Biochemist: This site on holo-ACP synthase from Bacillaceae mixes greasy side chains with arginines, so a binder must bury one kind while satisfying the other's charge. How does our 87-residue minibinder approach it?

Target: MNGIGIDLVDVERIKTLYERWGIRPLQMIFTQEELNLTKSKTQDFNWNSLAGRYALKEAIIKSLPNTQIFSLKDIEILRGHSKEPVINLKGKAADSFSHLQWRCSISHDKNLATAIAMNIGGSQ

Starting binder: MSKKENLEESRRLLELIEEMFKKAEGSNVVTLSEIEPFFELLDEFYDSQDIDPSQDISFGEYSEEDPAKDMLKDELEDARRVLEKLQ

The two are predicted to dock like this:
């Protein structure tokens, strides 16, 4: 049983999805709210922020039993009052794991985004 | 490359795209491990026919439970239609 997960993502991988293939690969990964939160009024994405969100989604998956089937969009990363990441589970992920409480963090250095996720107070 | 050679390459690439889709369909969660190679193959498929596919065709319909798989399926179906028109 894993209660903690960590992941690292090359920010350029996320940016390249958009530069080469447009919005569709991002829409397979991120909810519209996540895209809105990271997009400026000039339509530019904050690639560090998107990559950090992806890293956190991966960290969350690693912290959970690996036999569950859900979409990356079921792990929605929102922004709290202090700009902290807030995990909002939806769909099948919520059906299975909505009882868990989370602690998480996202960090960046140069072209890397990293995230750690720990579920607290849940069983198993 | 002749038209016949381009068509054969397109058939080969479409078979690979179909295999990648089946792998994604069987995955517990569709991640970059499936999305990146799928789009690499799709890119090669359209390049082999010098085709600029229609951009924003099918995004008006969402599946909240597994939208990545549905979106990949739509891309595969679009590629199938292109190949059918070339034959």
């Amino acid at each position: 049983m894993n209660g903690i997960g960590i992941d690292l993502v090359d920010v350029e991988r996320i940016k390249t999805l958009y530069e080469r293939w447009g919005i569709r690969p991002l829409q397979m990964i991120f909810t519209q709210e996540e895209l809105n939160l990271t997009k400026s009024k000039t339509q530019d994405f904050n690639w560090n922020s998107l990559a950090g969100r992806y890293a956190l989604k991966e960290a969350i998956i690693k912290s959970l039993p690996n036999t569950q089937i859900f979409s990356l969009k079921d792990i929605e990363i929102l922004r709290g009052h202090s700009k902290e990441p807030v995990i909002n589970l939806k769909g099948k992920a919520a059906d299975s794991f909505s009882h868990l409480q989370w602690r998480c963090s996202i960090s960046h250095d140069k072209n890397l985004a990293t995230a750690i996720a720990m579920n607290i107070g849940g069983s198993q | 490359m002749s038209k016949k050679e381009n068509l054969e390459e397109s058939r080969r690439l479409l078979e690979l795209i179909e295999e990648m889709f089946k792998k994604a369909e069987g995955s517990n969660v569709v991640t970059l491990s499936e999305i990146e190679p799928f789009f690499e193959l799709l890119d090669e498929f359209y390049d082999s026919q010098d085709i600029d596919p229609s951009q924003d065709i099918s995004f008006g319909e969402y599946s909240e439970e597994d939208p990545a798989k549905d979106m990949l399926k739509d891309e595969l179906e679009d590629a199938r239609r292109v190949l059918e028109k070339l034959q």

Structural biologist: All structures and outcomes here are computed, not measured. The binder's second helix lays Leu32, Ile35 and Phe39 on a target patch that includes Trp21, Met28 and Ile29, and its third helix also covers Met28. Binder carboxylates pair with target Arg13, Arg20 and Arg24.

Biochemist: Each step modifies the best design so far. What does N28L/F39I/F59K do?

Structural biologist: It is predicted to be severely damaging, with no reliable pose. Binder Asn28 had hydrogen-bonded to target Asn66, Phe39 covered target Trp21, Pro25 and Met28, and Phe59 only grazed the target. Losing the Phe39 ring may matter, but the replacements cannot be separated.

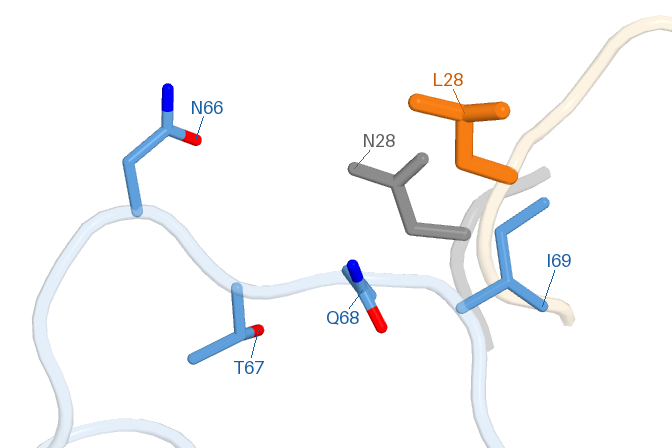
N28L near target Asn66 and Ile69, with the old side chain gray, the new one orange and target residues blue. The close-ups each come from a single predicted structure, whose polar contacts are dashed; some don't hold up in repeat predictions, and the text doesn't count them.

Biochemist: And T31I/I57Y/A68I?

Structural biologist: The modelled interface deteriorates sharply, leaving the binder's placement uncertain. Its loop residues Thr31 and Ile57 made only glancing contact, while Ala68 in the third helix sat against target Met28. Isoleucine might crowd that spot, though any of the three could be responsible.

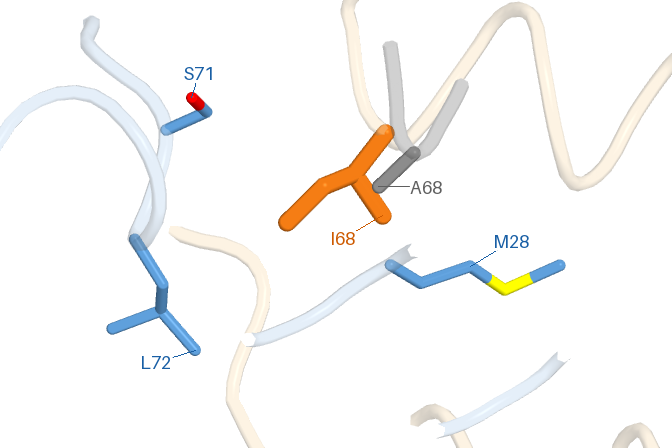
A68I with target Met28, Ser71 and Leu72.

Biochemist: What about V29I/V30L, before the second helix?

Structural biologist: Predicted affinity falls. Binder Ile29 keeps valine's contacts with target Phe70 and Leu72 and adds Ile61 and Ser71, while position 30 still just brushes target Leu72. The contacts do not explain the decline.

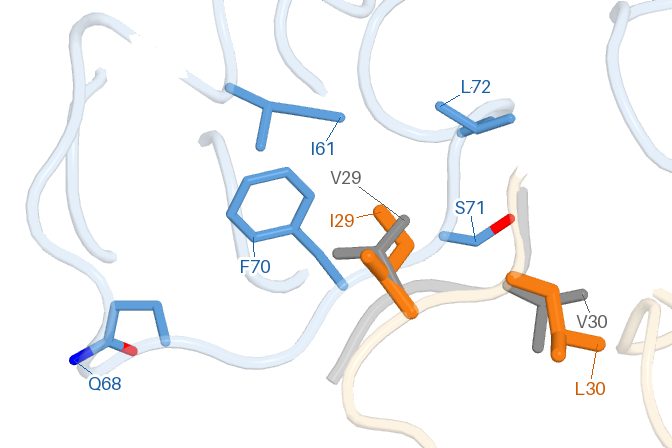
V29I/V30L with target Ile61, Phe70, Ser71 and Leu72.

Biochemist: How does V30K/F59N/E65P fare?

Structural biologist: It is predicted to be strongly deleterious, and no dependable pose emerges. All three binder loop positions had little or no target contact. Proline might distort the loop, but that is conjecture.

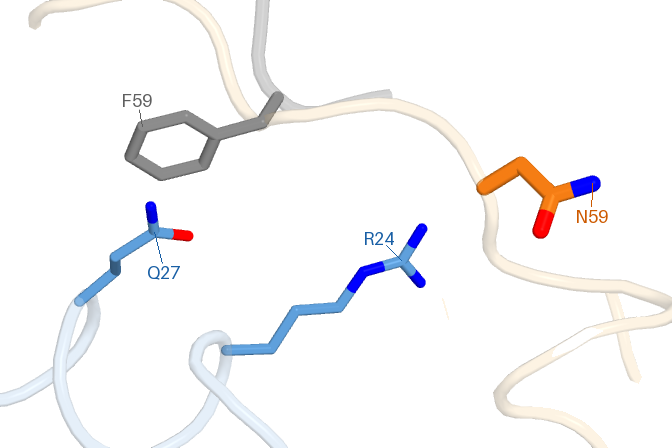
F59N laid onto the earlier design's pose, with target Arg24 and Gln27.

Biochemist: What happens with E36P alone?

Structural biologist: Predicted affinity falls steeply, and the complex becomes uncertain. Binder Glu36 formed a salt bridge with target Arg13. Proline removes both the charge and a backbone amide hydrogen, so it probably disturbs the second helix as well.

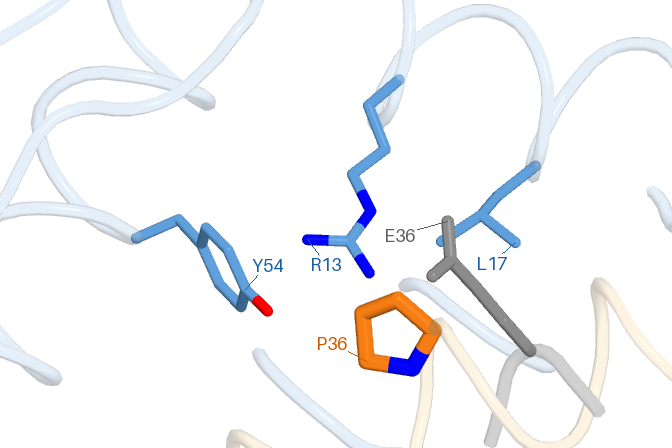
E36P with target Arg13, Leu17 and Tyr54.

Biochemist: And T31I/L72A?

Structural biologist: The pair is predicted to be very damaging, with no trustworthy arrangement. Binder Leu72 rested on target Met28, which alanine may be too short to cover. However, T31I now appears in two poor variants and could also contribute.

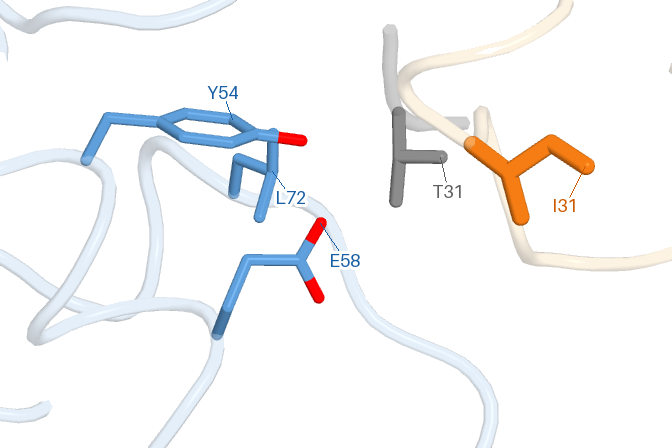
T31I laid onto the earlier design's pose, with target Tyr54, Glu58 and Leu72.

Biochemist: What does E40K/E65D do?

Structural biologist: It is predicted to be neutral and is not carried forward. Binder Glu40 paired with target Arg20 and touched Trp21, whereas lysine makes no steady contact. Position 65 stays clear of the target either way. That salt bridge seems dispensable, perhaps because binder Asp43 also pairs with Arg20 in the starting design.

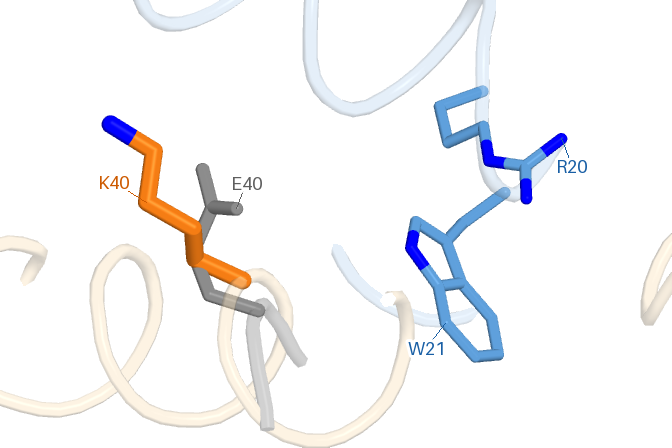
E40K with target Arg20 and Trp21.

Biochemist: How about F39W/M71W?

Structural biologist: The modelled interface deteriorates badly, and no clear pose survives. Binder Phe39 and Met71, on separate helices, both lay against target Met28. Two bulky indoles may overfill that space, though neither is tested alone.

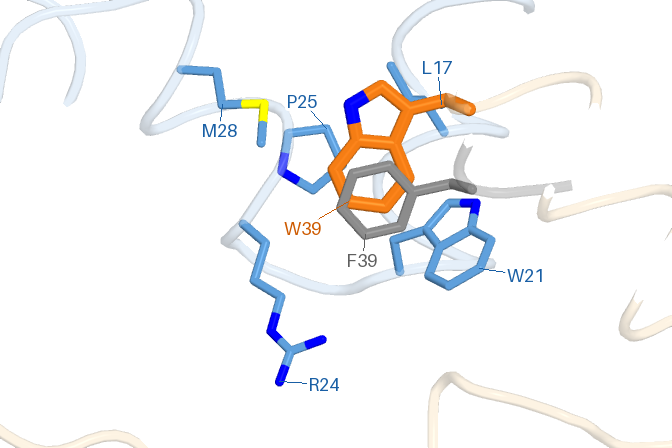
F39W with target Leu17, Trp21, Arg24, Pro25 and Met28.

Biochemist: And E36D/L72K?

Structural biologist: This is predicted to be highly deleterious, again without a credible pose. In the binder, the shorter Asp36 may struggle to reach target Arg13, while Lys72 puts a charge where leucine covered target Met28. Either could account for it.

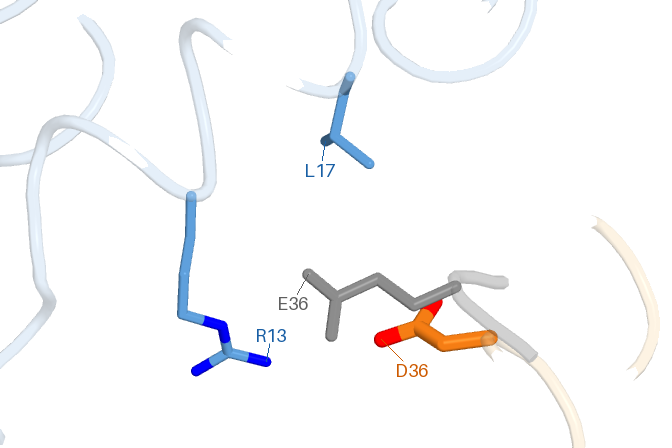
E36D laid onto the earlier design's pose, with target Arg13 and Leu17.

Biochemist: What comes of M71E?

Structural biologist: Predicted affinity falls a long way. Binder Met71 lay against target Gln27 and Met28. Glutamate keeps the Met28 contact and gains a salt bridge to target Arg24, and binder Leu32 picks up target Ile14. I infer that these gains cannot repay putting a carboxylate where a flexible, nonpolar chain fitted.

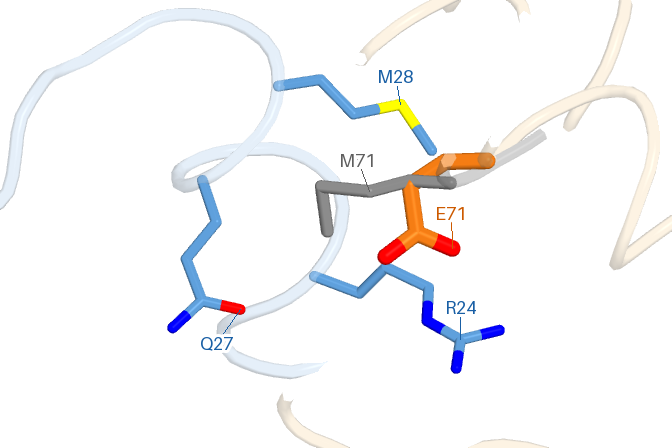
M71E with target Arg24, Gln27 and Met28.

Biochemist: What about F59H?

Structural biologist: It is predicted to be advantageous and becomes the best design so far. This binder loop residue goes from grazing target Gln27 to grazing Arg24. Such light contacts offer no clear explanation.

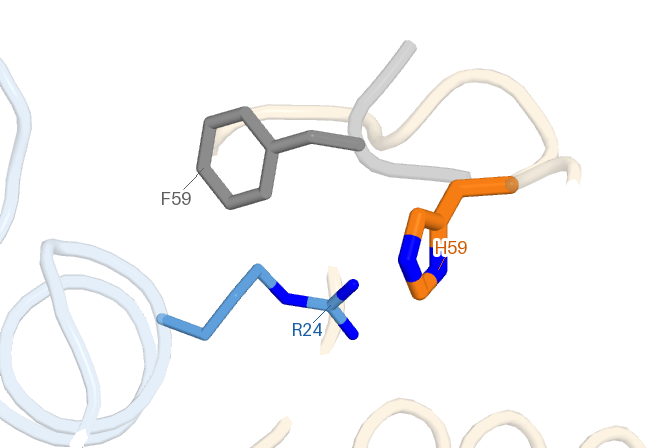
F59H near target Arg24, with the old binder laid onto the new pose.

Biochemist: With His59 in place, what does D43G/S54L do?

Structural biologist: The modelled interface improves, and both replacements are kept. Binder Gly43 gives up aspartate's salt bridge with target Arg20, and Glu40 loses its own, but Asp47 takes over the pairing. Binder Leu54 lies on target Trp21, where serine had no steady contact, and Tyr46 joins it. Binder Phe39 also gains target Leu17, while Asn28 and Val29 lose target Gln68 and Ile61, respectively. Better burial of the tryptophan is a plausible cause, though neither replacement can take the credit alone.

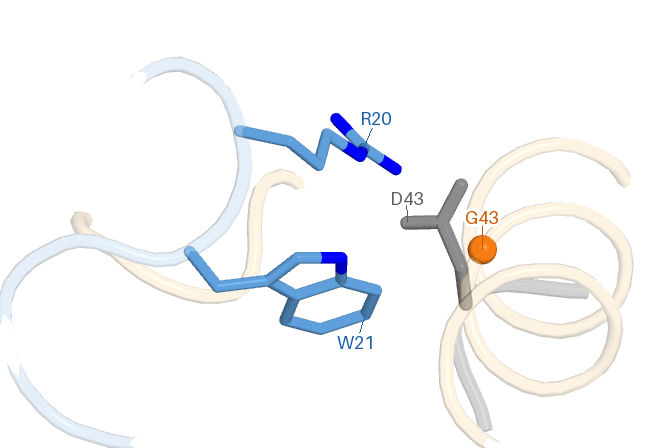
D43G with target Arg20 and Trp21.

Biochemist: And V30W/Y46V/S63Y?

Structural biologist: That is predicted to be heavily damaging. Binder Trp30 reaches target Met28, but Val46 loses tyrosine's contact with Trp21, and Tyr63 finds no steady partner. Binder Leu32 and Tyr62 also slip off target Ile29 and Arg24, respectively. Uncovering the target's tryptophan may be part of the cost.

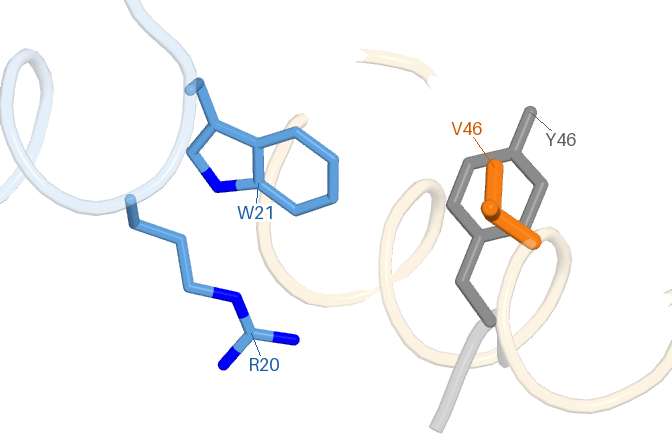
Y46V with target Arg20 and Trp21.

Biochemist: How does N28K/H59F/E75D turn out?

Structural biologist: Predicted affinity rises, making this the best design so far. Binder Lys28 keeps asparagine's contact with target Ile69, and its backbone hydrogen-bonds to Phe70. Binder Phe59 covers target Trp21 as well as Arg24, which histidine had come to rest on, and Asp75 retains the Arg24 salt bridge. Binder Tyr62 moves from target Arg24 to Gln27, Glu36 gains target Leu17, and Glu64 loses a hydrogen bond to target Gln32. Phenylalanine may suit the remodelled surroundings of Trp21, but its share is not isolated.

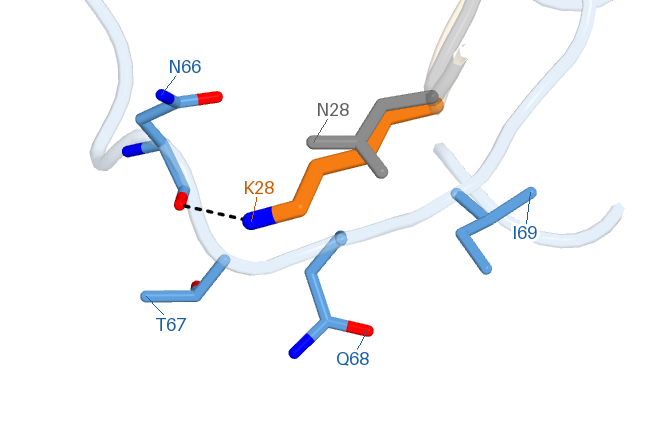
N28K with target Asn66, Thr67, Gln68 and Ile69.

Biochemist: What about L42A/G60E?

Structural biologist: The modelled interface deteriorates drastically, with no convincing placement. Binder Leu42 helped cover target Trp21, and Gly60 only skimmed Arg24. Alanine may leave a gap, or the loop may need glycine's flexibility.

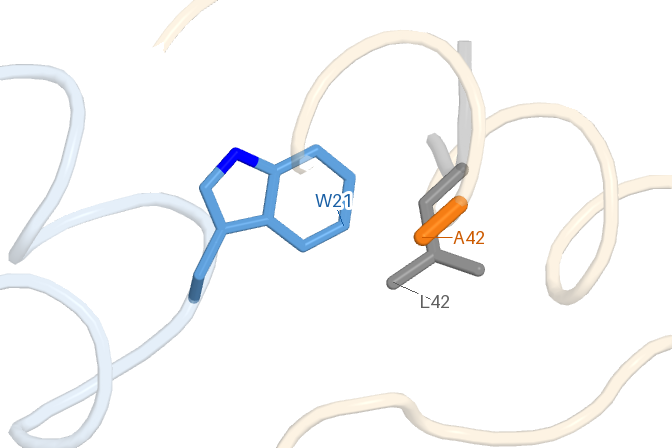
L42A with target Trp21.

Biochemist: And R11K?

Structural biologist: It is predicted to be tolerated, with no real gain, so it is not kept. Neither side chain at this position in the binder's first helix steadily touches the target. Binder Tyr62 loses its hydrogen bond to target Gln27 without evident cost.

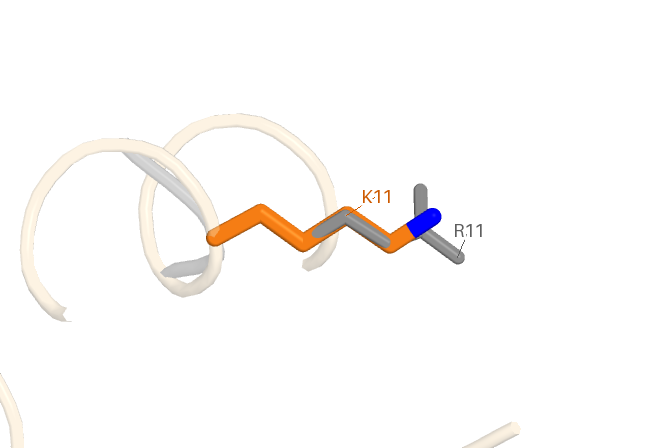
R11K, with no target residue close enough to be drawn.

Biochemist: Which design comes out on top?

Structural biologist: The one carrying N28K/D43G/S54L/E75D, with position 59 back to phenylalanine. Its predicted binding is far better than the start's, and its interface is modelled with confidence.

Final binder: MSKKENLEESRRLLELIEEMFKKAEGSKVVTLSEIEPFFELLGEFYDSQDIDPLQDISFGEYSEEDPAKDMLKDDLEDARRVLEKLQ

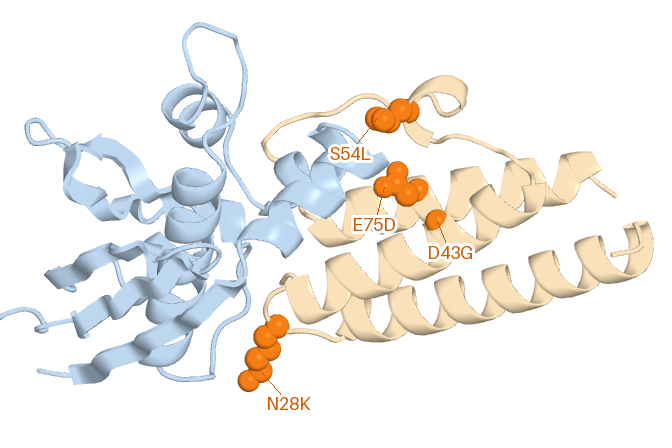
The final complex, target pale blue and binder pale orange, with side chains that differ from the start as orange spheres.

Biochemist: So what does this target want from a binder?

Structural biologist: The predictions favor a nonpolar enclosure for target Trp21, built from binder Phe39, Leu42, Tyr46, Pro53, Leu54 and Phe59. They favor a close hydrophobic fit around target Met28 from Ile35, Phe39, a small Ala68, Met71 and Leu72. Binder Val29 and Leu32 extend the packing to target Phe70 and Tyr54, respectively. At the edges, binder carboxylates meet target arginines: Glu36 with Arg13, Asp47 with Arg20 and Asp75 with Arg24, although the partner for Arg20 can vary.

The clearest things to avoid are proline at binder position 36 and glutamate at 71. Less certainly, since the replacements came in groups, the predictions disfavor added bulk or charge around target Met28 and smaller side chains around Trp21.